Interface edits in a minibinder designed against phosphoglycolate phosphatase

The starting design was a helical minibinder of 87 residues, set against a surface of loops and helices on phosphoglycolate phosphatase from a Gammaproteobacteria bacterium. All structures and outcomes described here are model predictions, untested by experiment.

Target sequence: MSAQSLVQTRCVMFDLDGTLVDSAPDIAISMNKMLLELNFPPHDLAQVRDWIGNGAGRLIKRALTGQLDGEPPEGLFKQAHQLFFDIYEQHIHVESAMYPGVLEGLMALREQSYILACITNKPRRFTPPLMEAFKIDHFFDYLICGDDLTVKKPDPQVLQAILKQTNLSPQQAIMVGDSASDIKAAQLANMKSFCVSYGYHQGKGVDALGADYIIDSIAEIPQYLLSTA

Starting design: MPMSRREIGEWRVRHLKNMPPEARRRYRRSALRAVREALESGRVDPDDARDLIEAAERYLRSDDPDDVELLEEVKRAYGAVVERARR

Predicted structure:
């Protein structure tokens, strides 16, 4: 991988949870309230971080079954889903925090006129309120939430939709994320990928995810894009 | 349709008993760590914590020394909360 392959970049696509905002604490609080109301044990933050990334439905199923691919009874799932959504809606940003360097990186990219998109598996019900709470919503020209299309990450269609709307080739865009779903979506879309070292890696080492670049801060991205200009 | 509290409890007990051993160990560890933290921070009702400890002993048994030690740590945290409440 060479810095020269990034000179054509026009669009930077970002994940939200675990990349821009550490939302796991509020998710864990809300999930544990849901679990206790249903007479299930709570789970520690480390476990909840490993369950985040594949959409709210899969997250709730993991909490109920303790298994990544577990399937609870449909009736129980619907009860838990309603409880979690109602609880989390009221607890979006109590303990959540923006990662260091995120604001600086977004500002620098905006000043260089890059197209910015947010591509998240998080439901639309929670995504704009979270972004607005951190005052980062205005940076993004495009937003795709987990329930906007019939597919979500790691399906490349969610990235390809932005390429189509902007009339860009895959070589003109990068995906910045924290999890296997982000990296795989980028690979399948023929796009370069950045993985943040601090994110939710679902129990894997960051090096094992296969990203083209590993960074410690979003603020590092402008240097990568400008170093070959 | 909603499941009753009884139906949920029956499913939960059956599910825990049928979990693959590795998944059950992770579930138990995560649950007990969450309870220990809540006890240490004062963020759990002692009666709820007692019920969770009893459920772990009854349905999520493990002979692994680390798992035995974790349960003992939770029990010590619970005892400290109960003892503090008597003062």
């Amino acid at each position: 991988m060479s810095a020269q392959s990034l000179v054509q970049t026009r669009c930077v696509m970002f994940d939200l949870d675990g990349t821009l905002v550490d939302s796991a604490p509020d998710i864990a609080i809300s999930m544990n309230k849901m679990l206790l109301e249903l007479n299930f044990p709570p789970h520690d933050l480390a476990q909840v971080r490993d369950w985040i990334g594949n959409g709210a439905g899969r997250l709730i199923k993991r909490a109920l079954t303790g298994q990544l691919d577990g399937e609870p009874p449909e009736g129980l799932f619907k009860q838990a889903h309603q409880l979690f959504f109602d609880i989390y809606e009221q607890h979006i940003h109590v303990e959540s925090a923006m990662y260091p360097g995120v604001l600086e990186g977004l500002m620098a990219l905006r000043e260089q006129s890059y197209i910015l998109a947010c591509i998240t598996n998080k439901p639309r019900r929670f995504t704009p309120p979270l972004m607005e709470a951190f005052k980062i919503d205005h940076f993004f020209d495009y937003l795709i939430c987990g329930d906007d299309l019939t597919v979500k990450k790691p399906d490349p269609q969610v990235l390809q939709a932005i390429l189509k709307q902007t009339n860009l080739s895959p070589q003109q865009a990068i995906m910045v994320g924290d999890s296997a779903s982000d990296i795989k979506a980028a690979q399948l879309a023929n796009m370069k990928s950045f993985c943040v070292s601090y994110g939710y890696h679902q129990g894997k080492g960051v090096d094992a995810l296969g990203a083209d670049y590993i960074i410690d801060s979003i603020a590092e991205i402008p240097q990568y894009l400008l170093s070959t200009a | 349709m909603p499941m009753s509290r009884r139906e949920i409890g029956e499913w939960r007990v059956r599910h825990l008993k049928n979990m693959p051993p590795e998944a059950r160990r992770r579930y138990r560890r995560s649950a007990l760590r969450a309870v220990r933290e809540a006890l240490e921070s004062g963020r759990v009702d002692p009666d709820d914590a007692r019920d969770l400890i009893e459920a772990a002993e009854r349905y999520l048994r493990s002979d692994d020394p680390d798992d035995v030690e974790l349960l003992e740590e939770v029990k010590r945290a619970y005892g400290a909360v109960v003892e503090r409440a008597r003062r």

The binder's N-terminal loop and first helix covered a hydrophobic patch formed by target F40, P72, P73 and L76, with hydrogen bonds to target N39, T65 and Q79. Its second helix lay along the target loop from P41 to D44. Each variant was made from, and compared with, the best design so far, called the incumbent.

The first variant changed R to F at position 12, in the first helix, where the arginine lay against target F40 and hydrogen-bonded to the backbone of target N39. It was predicted to bind far less favorably than the incumbent. No reliable pose emerged, but phenylalanine cannot supply that side-chain hydrogen bond, which may have contributed.

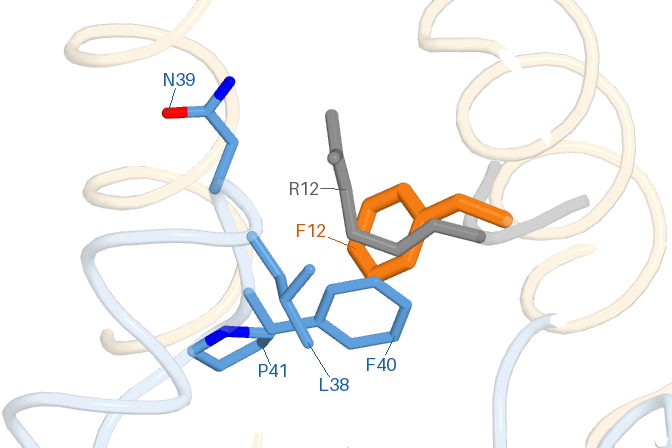
R to F at position 12 beside target L38 to P41, with the old side chain gray, the new one orange and target residues blue. Throughout, dashed lines are the polar contacts of just the one model drawn; some don't hold up in repeat predictions, and the text doesn't count them.

The next variant combined I to L at position 8, A to Y at 23, S to E at 30 and A to V at 31. Binder I8 had contacted target F40 and L76, A23 had grazed target Q67, S30 had hydrogen-bonded to target H43 and D44, and A31 had rested on target P41. Predicted binding fell sharply, and the binder could not be placed with confidence. Glutamate might be repelled by target D44, although no edit could be singled out.

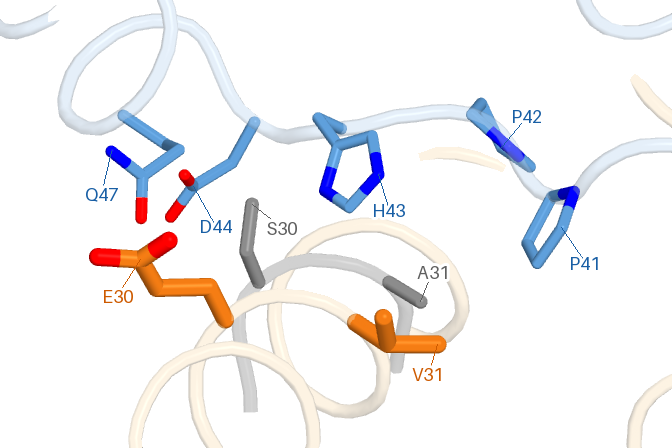
S to E at position 30 and A to V at 31, laid onto the incumbent's pose near target P41 to D44 and Q47.

S to A at position 30 removed the hydroxyl from a second-helix serine that engaged target H43, D44 and Q47. Computed affinity decreased greatly. Alanine held no stable contact, losing even the backbone hydrogen bond to target D44, while binder L52 gained contact with target P42. The serine's bonds probably helped seat the helix against the loop.

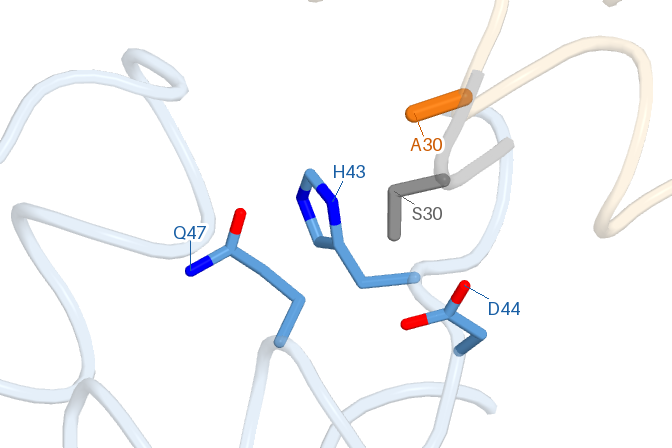
S to A at position 30, with target H43, D44 and Q47.

Another variant carried P to L at position 2, M to Q at 3, I to L at 8 and R to E at 12. Binder P2 and M3 had met target Q79, M3 and I8 had covered parts of the hydrophobic patch, and R12 had engaged target N39 and F40. The simulated complex was much less favorable than the incumbent's and had no dependable pose. Greater polarity at 3 and charge reversal at 12 were plausible causes that could not be separated.

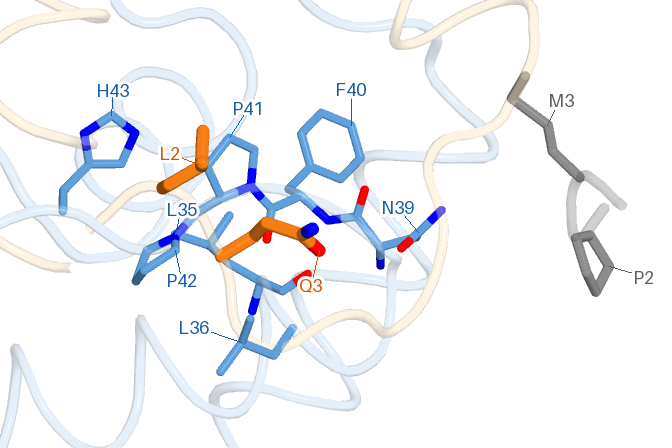
M to Q at position 3 and P to L at 2, laid onto the incumbent's pose, with target L35, L36 and N39 to H43.

R to A at position 26 shortened a second-helix side chain that had no persistent target contact. Predicted binding stayed about level, and the edit was not kept. Alanine made no lasting contact either, suggesting that this position contributed little.

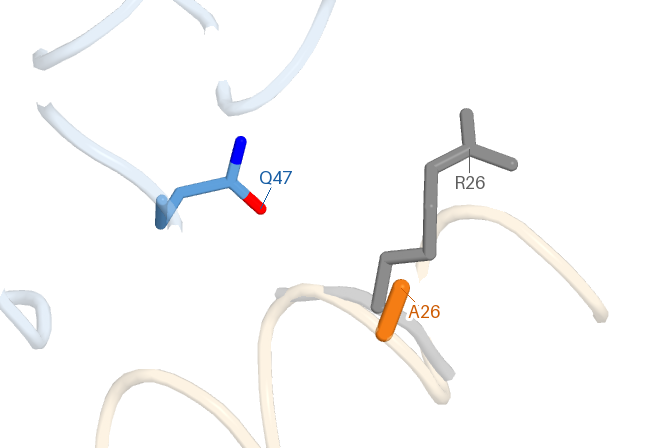
R to A at position 26, with target Q47.

Y to W at position 27 enlarged a second-helix ring that lay against target P41, H43 and G66. Modelled affinity was roughly maintained, and the incumbent stayed. Tryptophan kept those contacts and reached target T65, while binder E37 engaged target D44 and L45. However, binder S30 lost its hydrogen bond to target H43, and binder A31 shifted from target P41 to P42. Gains and losses may have cancelled.

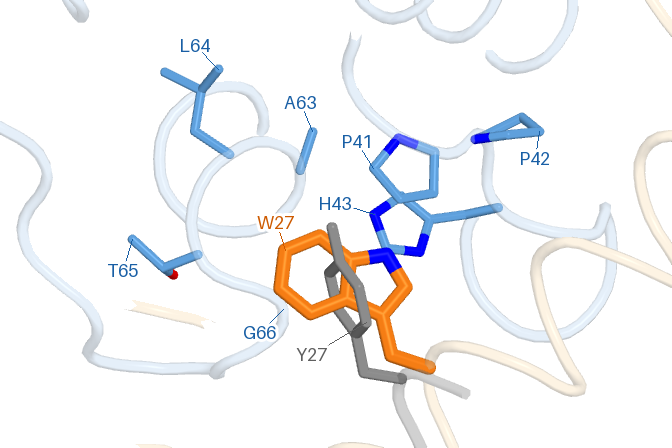
Y to W at position 27, with target P41 to H43 and A63 to G66.

P to G at position 2, M to S at 3, M to G at 19 and A to L at 34 came together. Binder P2 and M3 had between them contacted target P73, L76 and Q79, M19 had brushed target T65 to Q67, and A34 had sat against target P42 to D44. Simulations predicted far less favorable binding for this variant, with an uncertain placement. Lost hydrophobic contact, looser loops or crowding at 34 could each have contributed.

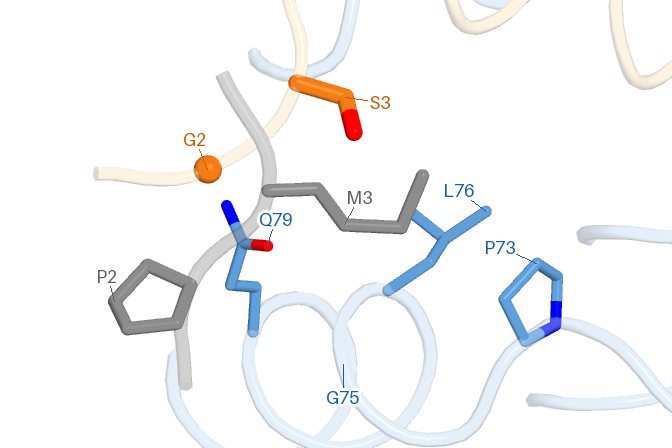
M to S at position 3 and P to G at 2, laid onto the incumbent's pose near target P73, G75, L76 and Q79.

The next edits were R to H at position 12, Y to K at 27, S to Q at 30 and L to M at 52. Binder R12, Y27 and S30 had lined the target loop from N39 to D44, while L52, in the third helix, had only skimmed target P42. Predicted binding dropped steeply. Binder H12 met target F40 and P41 without bonding to N39, and K27 scarcely reached the target. Binder Q30 hydrogen-bonded to target Q47 instead of H43 and D44, and M52 met target L36. Together, the edits appeared to loosen the hold on the loop.

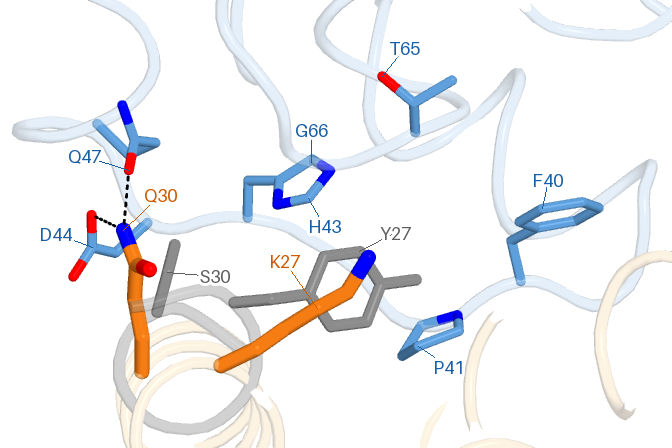
S to Q at position 30 and Y to K at 27, with target residues including P41, H43, D44, Q47 and G66.

A further variant combined P to L at position 2, H to Y at 15, Y to W at 27 and S to G at 30. Binder P2 had touched target Q79, H15 in the first helix had bonded to the target T65 backbone, Y27 had contacted target P41, H43 and G66, and S30 had bonded to target H43 and D44. Computed affinity increased, and all four edits were carried forward in a new incumbent.

Binder L2 still touched target Q79, and Y15 kept the bond to target T65 while adding one to Q67. Binder W27 reached target T65 and hydrogen-bonded to target H43 and the P41 and P42 backbone. Elsewhere, binder D48 and L52 met target L36 and P42, respectively. Unlike alanine, G30 preserved the backbone bond to target D44, perhaps because glycine allowed a close approach without needing serine's hydroxyl. Tryptophan alone had been neutral, and the gain could not be assigned to any one edit.

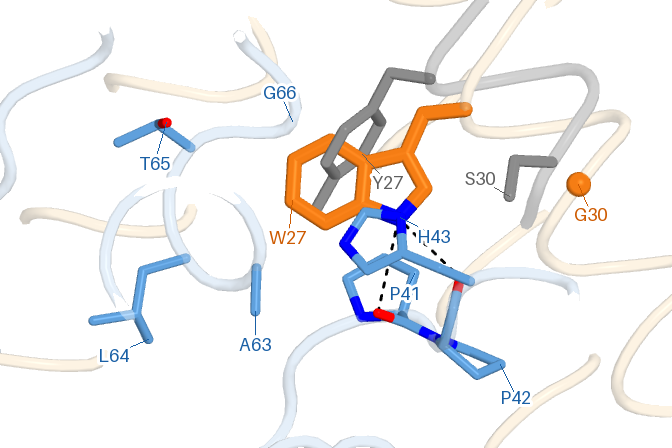
Y to W at position 27 and S to G at 30, with target P41 to H43 and A63 to G66.

W to R at position 27 replaced the ring spanning target P41 to H43 and T65 to G66. The variant was predicted to bind less favorably than the incumbent. Arginine retained the hydrogen bonds but lost contact with target T65 and G66, and binder D48, L52 and L60 also lost contacts. A broad aromatic surface therefore seemed to matter beyond hydrogen bonding.

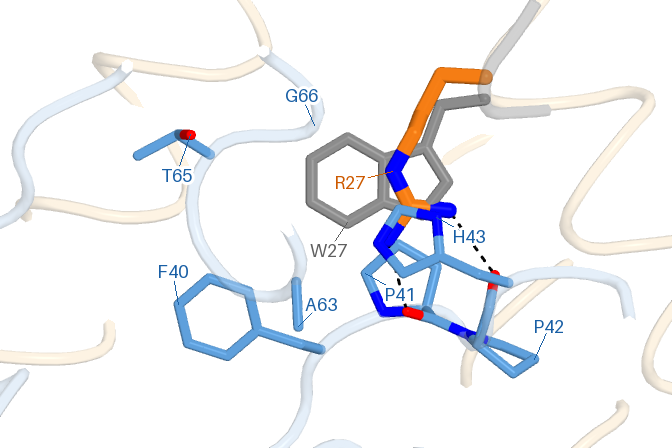
W to R at position 27, with target F40 to H43, A63, T65 and G66.

M to F at position 19 altered a loop residue in light contact with target T65 and Q67. Predicted binding went down markedly, and no trustworthy pose was obtained. Methionine's slight contacts did not explain so large an effect.

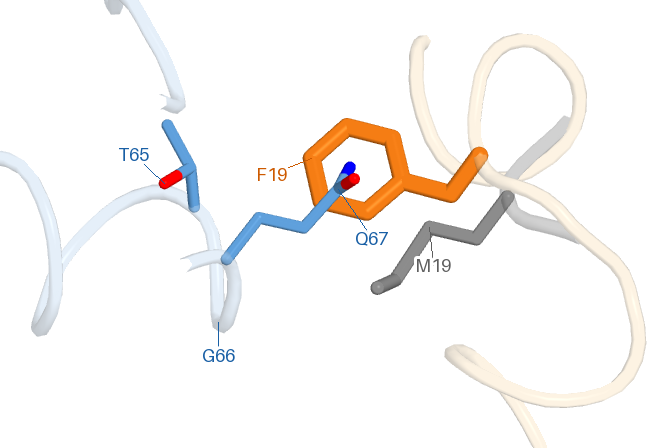
M to F at position 19, laid onto the incumbent's pose near target T65, G66 and Q67.

L to A at position 60 trimmed a loop residue that rested on target P41. Modelled affinity increased, and this variant became the incumbent. Alanine had no stable target contact, but binder W27 now reached target F40, and binder R5 bonded to the backbone of target E37. Binder D48 and L52 lost contacts, and binder E37 approached the like-charged target D44. The smaller residue may have let the binder settle into a better overall fit.

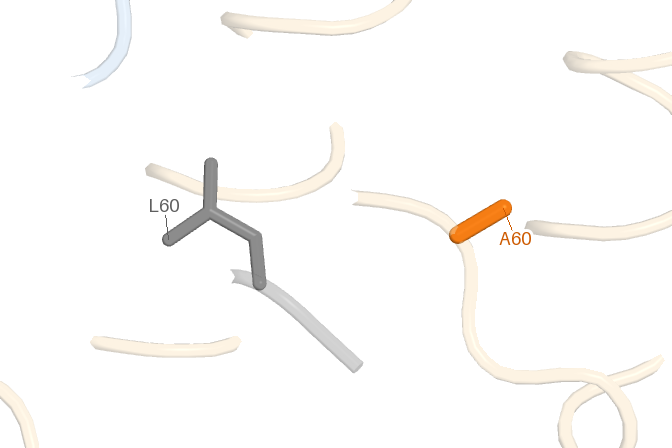
L to A at position 60, with the old binder laid onto the new pose and no target residue close enough to draw.

Next came M to Y at position 1, R to Y at 33, A to N at 34 and Y to G at 59. Binder M1 had grazed target G75, R33 had formed a salt bridge with target D44, A34 had fitted against target P42 to D44, and Y59 had covered target P41 and P42. Modelled binding was far less favorable and the pose unresolved. Losing the salt bridge, removing the ring at 59 or crowding position 34 could all have played a part.

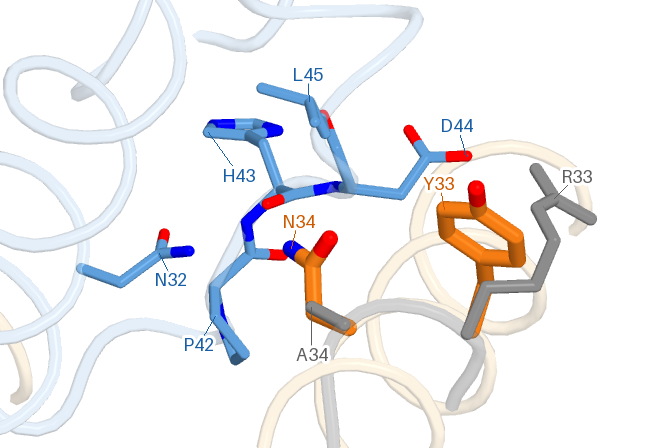
A to N at position 34 and R to Y at 33, laid onto the incumbent's pose near target N32 and P42 to L45.

L to I at position 2 changed the branching of a loop side chain lying against target Q79. Predicted binding was essentially flat, and leucine was retained. Isoleucine only brushed target Q79, which suggested that this contact mattered little.

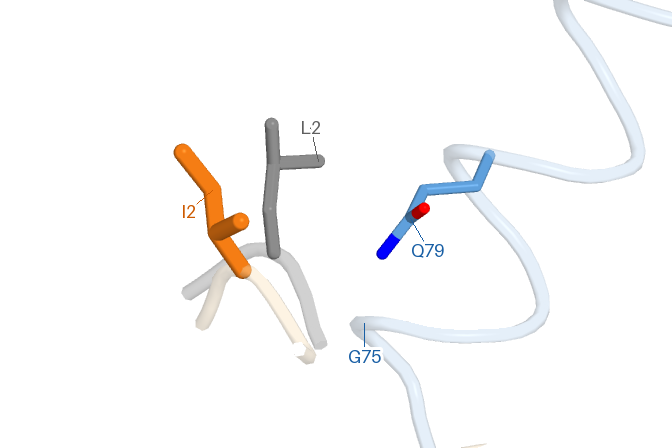
L to I at position 2, with target G75 and Q79.

M to F at position 19 was then made in the A60 background, where methionine still lightly touched target T65 and Q67. Computed affinity again decreased greatly, without a reliable pose. The rigid ring may have disturbed the loop between the binder's first two helices, although the contacts did not establish this.

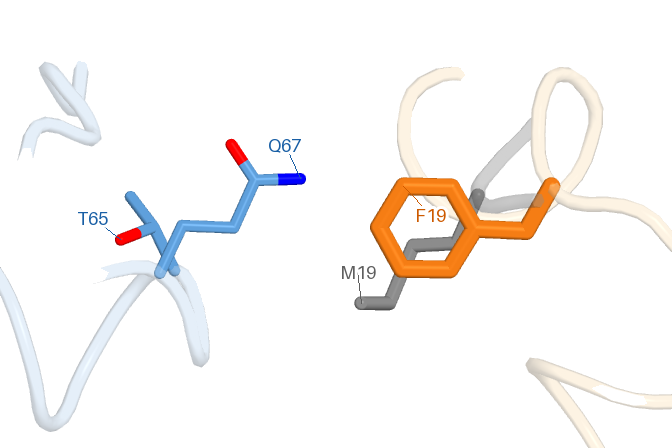
M to F at position 19, with target T65 and Q67.

W to Q at position 27 replaced the ring that now contacted target F40 to H43, T65 and G66. Simulations predicted less favorable binding than for the incumbent. Glutamine made only glancing contact with target P41 and H43, binder R12 lost a bond to the target L38 backbone, and binder L16 left target P41. As with arginine, a flexible polar side chain seemed unable to fill the space between the two target segments.

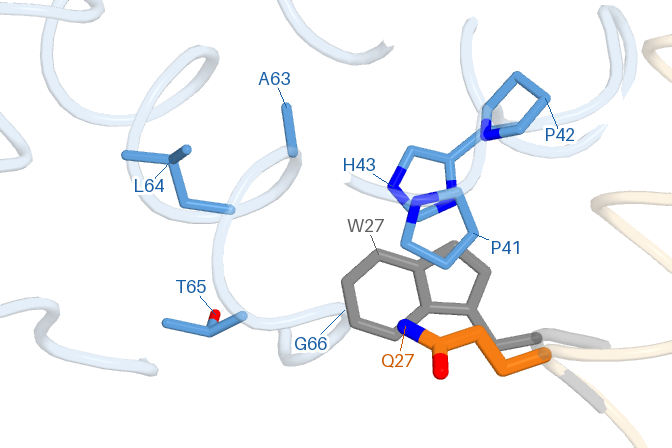
W to Q at position 27, with target P41 to H43 and A63 to G66.

R to F at position 12 was repeated on the current incumbent, whose arginine bonded to the backbone of target L38 and N39 and lay against N39 and F40. Predicted binding fell, though less severely than in the starting design. Phenylalanine contacted target F40 and P41 but made neither hydrogen bond. Among other shifts, binder I8 gained target F40, while binder R5 and W11 lost target E37 and P72, respectively. Nonpolar contact apparently did not make up for the backbone bonds.

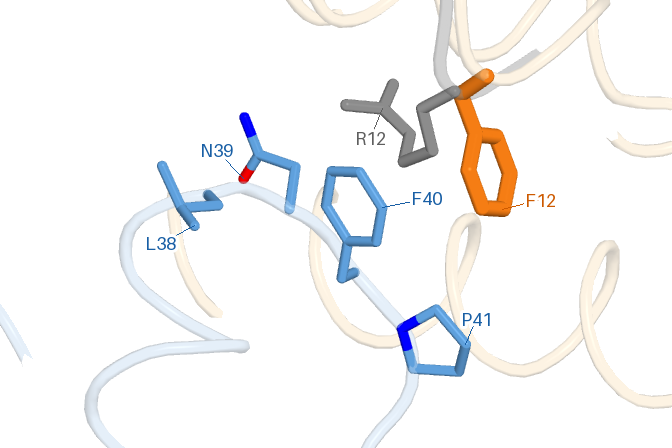
R to F at position 12, with target L38, N39, F40 and P41.

The best design overall carried P to L at position 2, H to Y at 15, Y to W at 27, S to G at 30 and L to A at 60. It was predicted to bind far better than the starting design, with a confidently modelled interface.

Final design: MLMSRREIGEWRVRYLKNMPPEARRRWRRGALRAVREALESGRVDPDDARDLIEAAERYARSDDPDDVELLEEVKRAYGAVVERARR

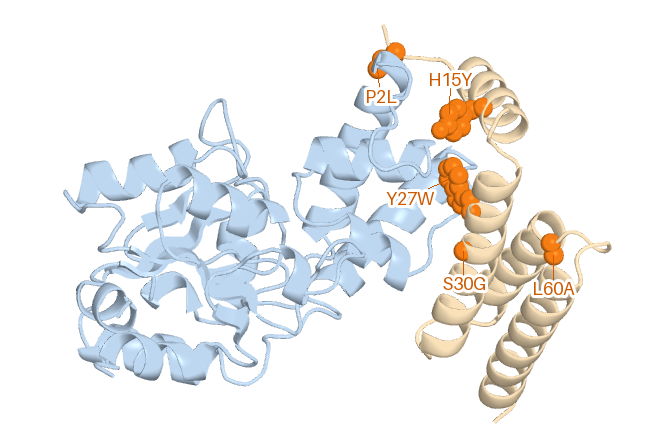
The whole final complex, with the target pale blue, the binder pale orange and side chains that differ from the start as orange spheres.

Overall, the predictions favored a binder that held the target loop from N39 to D44 through both backbone hydrogen bonds and nonpolar contact. Binder position 12 did best with arginine, which could donate bonds to that backbone. Position 27 called for an aromatic ring, tryptophan or tyrosine, reaching across to target G66. Position 30 suited serine, or glycine in the combination that also placed tyrosine at 15 against target T65 and Q67. Alanine was preferred to leucine at 60, whereas positions 2 and 26 tolerated the single edits tried.

In the final model, binder M3, I8 and W11 covered the hydrophobic patch, A34 and Y59 flanked target P42, and R33 and R43 formed salt bridges with target D44 and E95, respectively, although none was edited alone. The predictions argued against phenylalanine at 12 or 19, flexible polar residues at 27 and alanine at 30. With less certainty, because the edits came in groups, they also disfavored larger residues at 30 and 34 and polar residues at 3.